A tyrosine on a short helical stretch is the landmark of this site on a DUF3558 family protein from Actinomycetes. Beside it lie strands bearing a mixture of greasy and polar side chains. The starting minibinder, 63 residues long, laid two helices across this surface, and both touched the tyrosine.

Target sequence: MIAAVVVLSGCGTGDGEETTSTTAEATTSAAEQPGNPWDLPLEQRPALFDPCAEVPIEVIEQGLGSPVSPVAAYENHLPKDLMSCGWRSENAELTILTTWKSREDYQADRSFDVSSTHEELNGRVGMRLLDAIGNPDETCLQLFFTERGTAWIQFHITDLYLEFEGQRRSNACEVMEQVSQPIMEHLPKGDFQ

Starting binder sequence: DMEKIIEKFFRKFPYLINMFFILIDLAKGNPDYSDKILEEFIKEFIKLYEEFLKKFKEELEKQ

Every structure here, and every gain, loss or tie, was a computational estimate and not a measurement. Each design was made from the best one so far, called the incumbent, and compared with it. Swaps always refer to binder residues.

## Design 1: E7->W

Binder E7, early in the first helix, packed against target L160 in a loop. Versus the incumbent, the E7->W variant was predicted to be the weaker binder.

The tryptophan still lay on L160, but binder Y15 shifted. It lost its hydrogen bond to target Q154 and its packing on H156, and instead met E138 and the backbone of I157 and T158. The larger ring may have nudged the helix out of a better position.

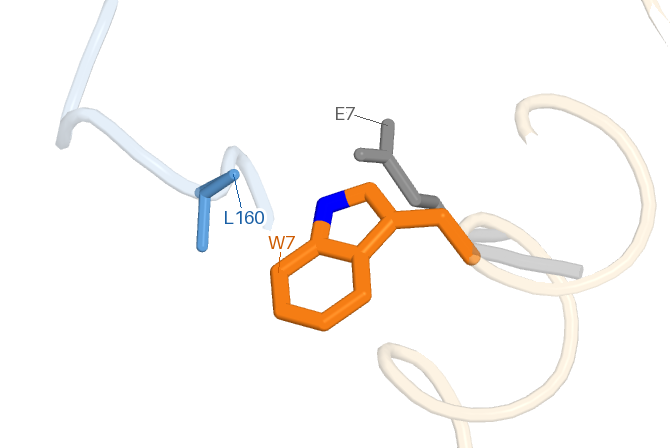
E7->W beside target L160, with the old binder laid onto the new pose, the old side chain in gray, the new one in orange and the target in blue. Throughout, dashed lines are the polar contacts of just the one model drawn; a bond that most other predictions lack is treated as absent in the text.

## Design 2: Y15->E

Binder Y15, in the first helix, hydrogen-bonded to target E93 and Q154 and packed on H156. With Y15->E introduced, binding was expected to weaken.

No reliable pose emerged, so the reason can only be inferred. Glutamate lacks the ring that lay on H156, and it would bring a negative charge toward the acidic E93.

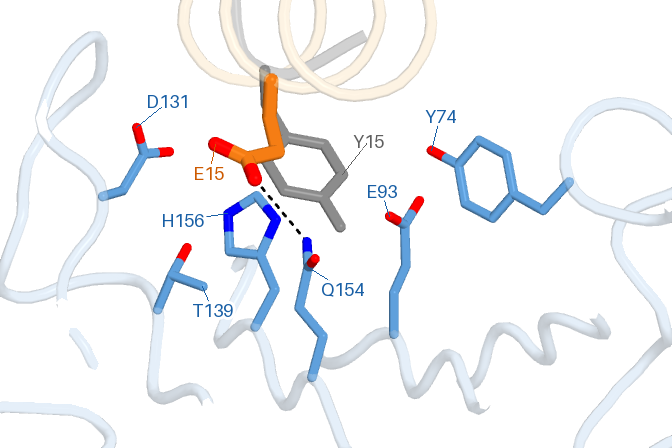
Y15->E shown with target residues including E93, Q154 and H156.

## Design 3: Y15->W/F41->V

This design changed Y15 again, along with binder F41, which packed from the second helix onto target A73 and the landmark tyrosine, Y74. Carrying Y15->W/F41->V, the binder was predicted to fall far short of the incumbent.

Its placement on the target was uncertain. Tryptophan lacks tyrosine's hydroxyl, and valine has much less reach than phenylalanine. Either could have hurt, and the pair did not reveal which.

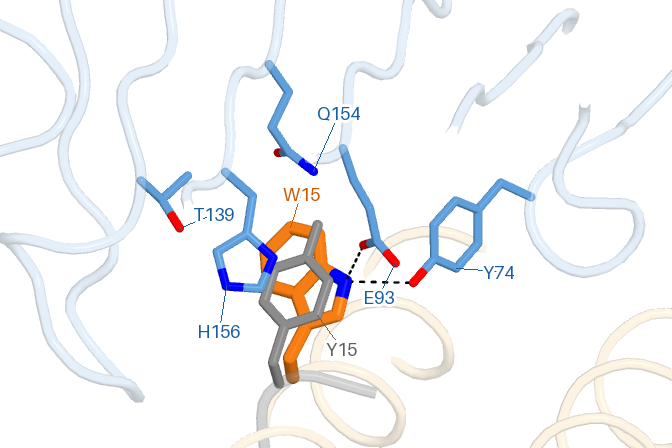
The Y15->W swap with target Y74, E93, Q154 and H156.

## Design 4: E7->S/I37->N

Binder E7 rested on target L160, while I37, in the second helix, rested on target N76. The modelling suggested that E7->S/I37->N greatly loosened binding.

The complex could not be modelled with confidence. Both swaps put a small polar group where a side chain had provided packing, and both are less favorable in a helix, but neither was tested alone.

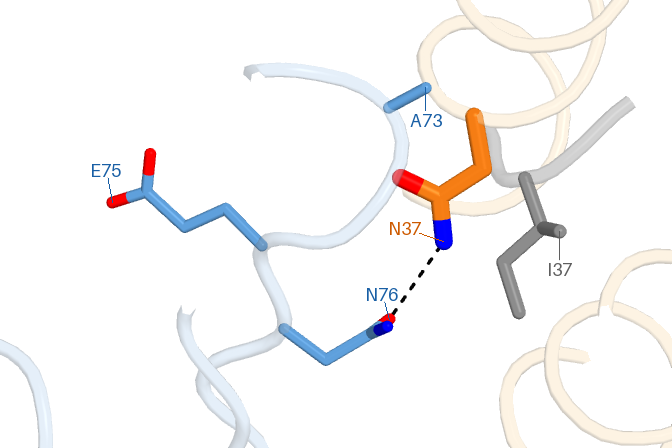
The I37->N swap near target A73, E75 and N76.

## Design 5: Y33->L

Binder Y33, in the second helix, packed on target N76 and L78 and hydrogen-bonded to the backbone of H77. The Y33->L variant came out as probably an equally good binder in the prediction, and the incumbent stayed.

Leucine gave up the hydrogen bond, kept N76 and L78, and reached target L82, while binder L23 lost touch with Y74. The added hydrophobic packing plausibly offset the losses.

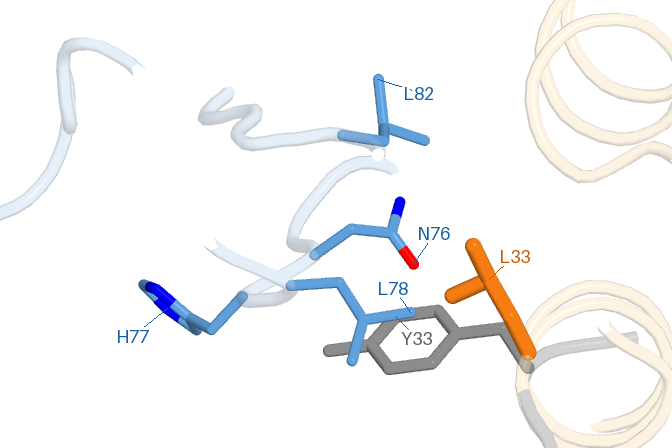
Y33->L among target N76, H77, L78 and L82.

## Design 6: E7->F/I22->V

Alongside E7, the neighbor of target L160, this design altered binder I22, which packed from the first helix on target F112 and W152. Introducing E7->F/I22->V was predicted to weaken binding sharply.

There was no trustworthy pose to inspect. Valine might have left a gap against the aromatic rings, or phenylalanine might have disturbed the helix as tryptophan seemed to at position 7. The blame could not be divided.

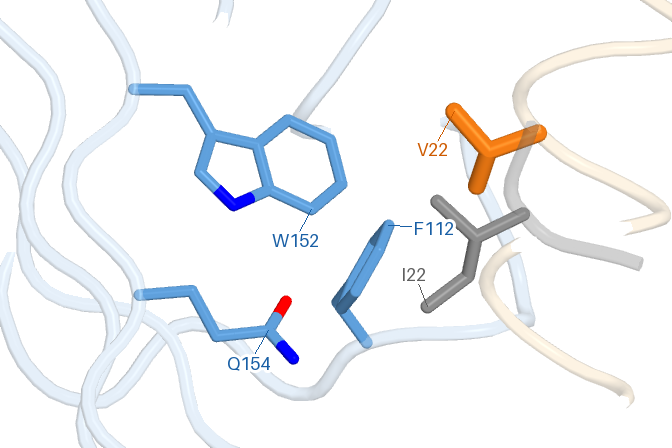
The I22->V swap facing target F112, W152 and Q154.

## Design 7: F41->Y

The ring of binder F41 lay against target A73 and Y74. With F41->Y included, the binder was expected to underperform the incumbent by a wide margin.

The new side chain could not be placed with any certainty. Tyrosine adds only a hydroxyl, which suggests a snug, nonpolar space with no room or partner for that group.

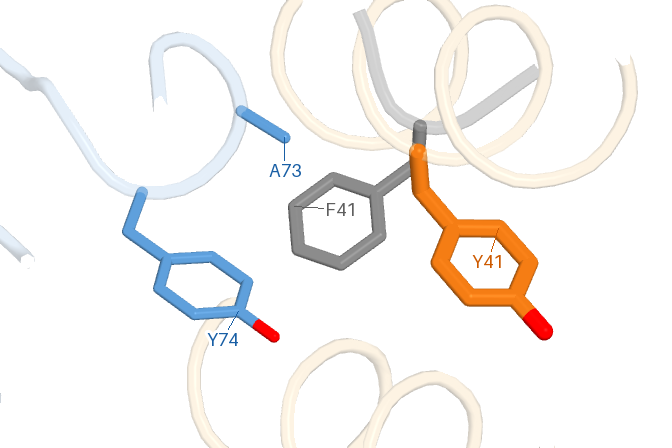
F41->Y next to target A73 and Y74.

## Design 8: M19->V

Binder M19 reached from the first helix to target Y74. The computed result was that M19->V loosened binding considerably.

No dependable arrangement was found. Methionine is long and flexible and can mold itself to an aromatic ring. Valine, short and branched near the backbone, probably could not span the distance.

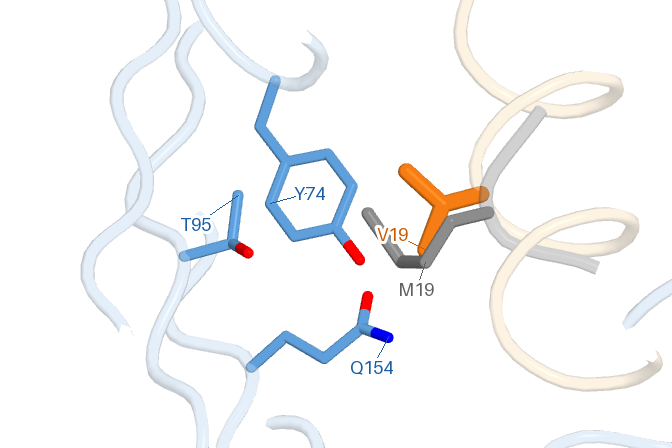
M19->V with target Y74, T95 and Q154.

## Design 9: L16->M

One helical turn earlier, binder L16 also packed on target Y74. Versus the incumbent, L16->M gave what was predicted to be a weaker binder.

The methionine only grazed Y74. Both residues are hydrophobic, so leucine's branched shape was the likely advantage.

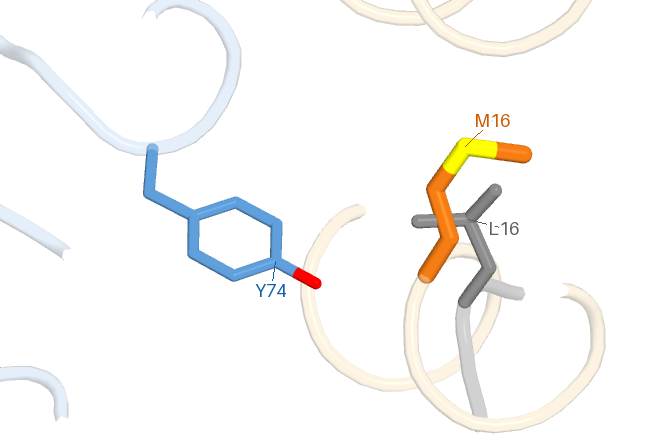
L16->M beside target Y74.

## Design 10: E40->A

Binder E40, in the second helix, packed on target A73. When E40->A was introduced, predicted binding stayed about the same, and the swap was not kept.

Alanine still touched A73, and binder Y15 picked up packing on target Y74 and E93. The contact at position 40 apparently needed only the base of the side chain and not its charge.

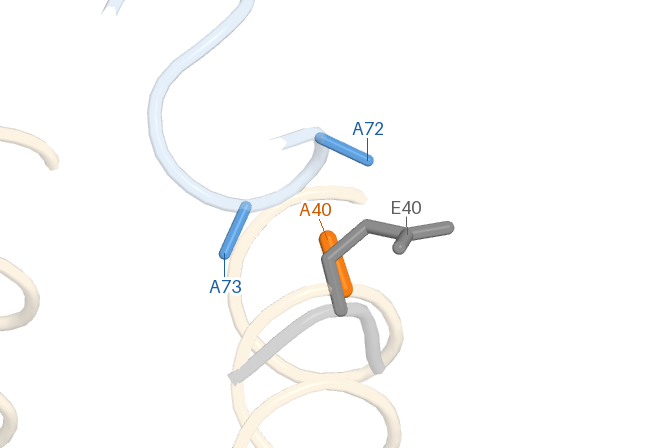
E40->A near target A72 and A73.

## Design 11: E7->W/L26->F

The swap at E7, beside target L160, was now paired with one at binder L26, which sat late in the first helix among target L82, L97, K101 and Y106. With E7->W/L26->F, the binder was predicted to trail the incumbent.

W7 stayed on L160. F26 kept L82 and K101 and gained T99, but lost L97 and Y106. Binder D25 also moved clear of the like-charged target D109. Since E7->W alone had been unfavorable, the most one could say was that phenylalanine did not rescue it.

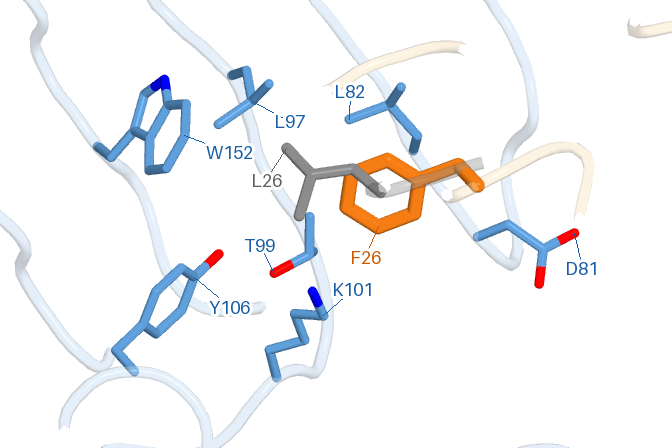
The L26->F swap amid target L82, L97, T99, K101 and Y106.

## Design 12: L26->W/E40->F

Here binder L26, nestled by target L82 and L97, changed together with E40, which lay on target A73. The calculations suggested that L26->W/E40->F loosened binding greatly.

The pose was too uncertain to read. Two bulky rings may have held the helices away from the target, although one alone could have been responsible.

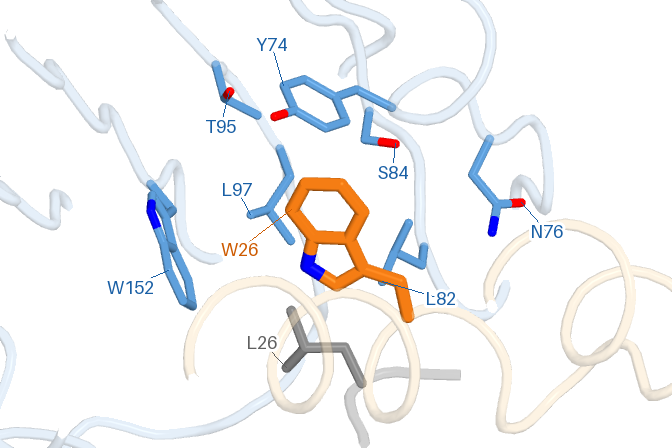
The L26->W swap with target residues including L82, L97 and W152.

## Design 13: N30->H

Binder N30, in the loop between the helices, made only glancing contact with target L78 and D81. The N30->H variant was predicted to be much the stronger binder, and it became the incumbent.

Histidine packed on both residues and hydrogen-bonded to D81. Its ring offers a flat face to a leucine and an NH to a carboxylate, which probably explains the fit at this mixed spot. Elsewhere, binder L23 moved from target Y74 to L82, and binder D25 no longer sat close to target D109.

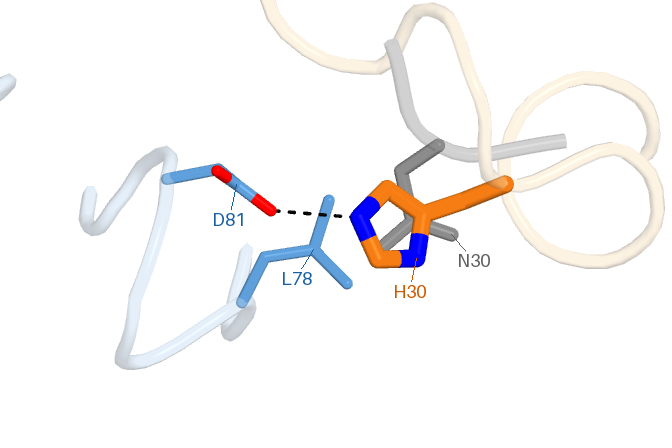
N30->H against target L78 and D81.

## Design 14: I22->H/L23->F

In the new incumbent, binder I22 packed on target F112 and W152, and its neighbor L23 on target L82. Adding I22->H/L23->F was expected to improve binding, and both swaps were carried forward with H30.

H22 left F112, kept W152, packed on L97 and Y106, and hydrogen-bonded to Y106. F23 spanned Y74, L82 and L97. Farther along the helix, binder E7 and R11 left target L160, R11 met N135, and binder K12 packed on T158 and formed a salt bridge with E138. The two rings seemed to fill the central surface more completely, but the credit belonged to the pair.

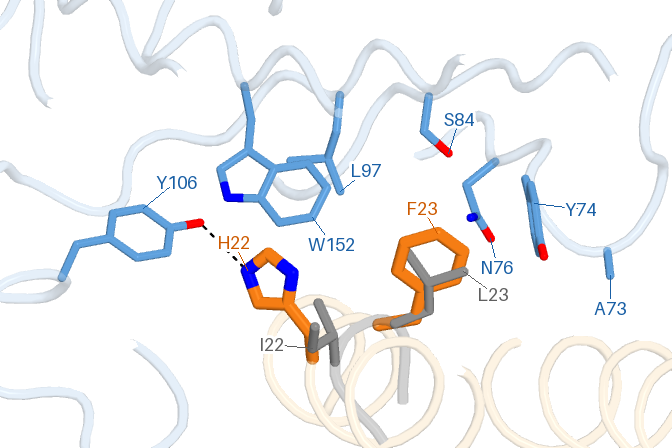
I22->H/L23->F with target residues including Y74, L97, Y106 and W152.

## Design 15: F41->L

Binder F41 still lay on target A73 and Y74. With F41->L included, the binder was predicted to do far worse than the incumbent.

Leucine lost both contacts and merely brushed target N76. Binder L16 also came off Y74, and the hydrogen bonds from binder N18 to target S111 and from H30 to D81 were rearranged. Taken with the tyrosine result, this suggested that the position needed both the reach and the nonpolar edge of phenylalanine.

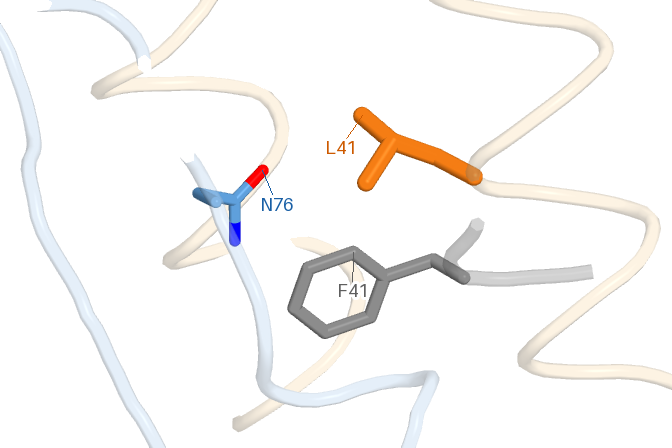
F41->L near target N76, with the old binder laid onto the new pose.

## Design 16: K4->E

Binder K4, near the start of the first helix, packed on target Y161. The modelled complex suggested that K4->E left binding essentially unchanged, so the incumbent stood.

Glutamate packed on Y161 too, implying that the sign of the charge mattered little there. Binder N18 gained a hydrogen bond to target S111, while Y15 lost its bond to E93 and L16 its packing on Y74, with no evident net effect.

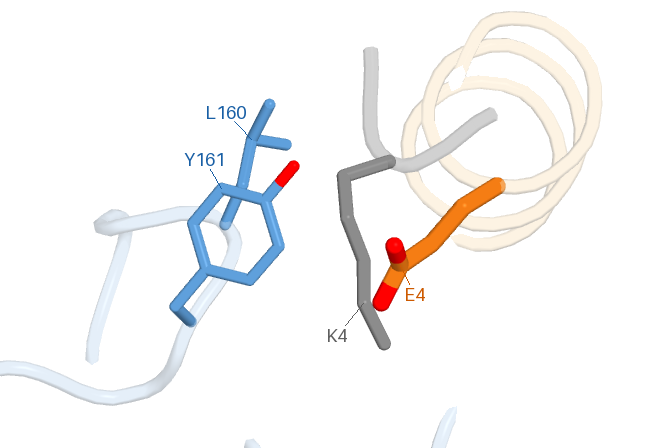
K4->E beside target L160 and Y161.

## The binder and its site

The best overall was design 14, which differed from the start by I22->H/L23->F/N30->H. It was predicted to bind far better than the starting binder, with a confidently modelled interface.

Final binder sequence: DMEKIIEKFFRKFPYLINMFFHFIDLAKGHPDYSDKILEEFIKEFIKLYEEFLKKFKEELEKQ

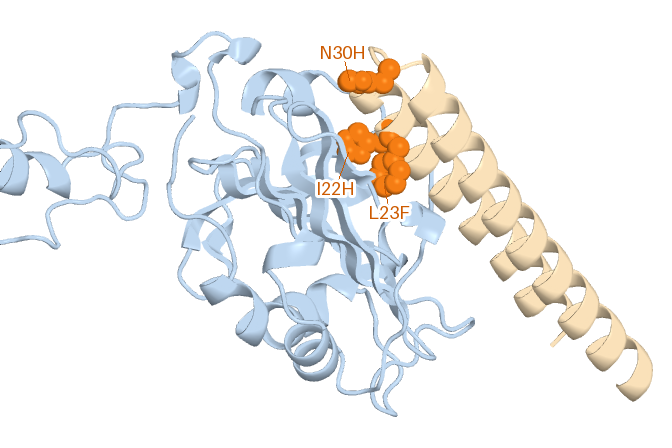
The whole final complex, with the target in pale blue, the binder in pale orange and the side chains that differ from the start as orange spheres.

The predictions favored a closely fitted hydrophobic cluster around target Y74, made of leucine at binder position 16, methionine at 19 and phenylalanine at 41. Next to it they favored F23 and H22 as a pair, covering target L82, L97, Y106 and W152, with L26 retained. The polar spots suited rings able to hydrogen-bond: binder Y15 toward target E93, Q154 and H156, and binder H30 toward D81 and L78. Binder positions 4, 33 and 40 each accepted a quite different side chain without predicted gain or loss.

The changes to avoid, by these predictions, were shortening M19, reshaping L16, shrinking F41 or giving it a hydroxyl, putting an acid at position 15 and putting tryptophan at 7. Added bulk at position 26 was doubtful, though it was tried only alongside other swaps.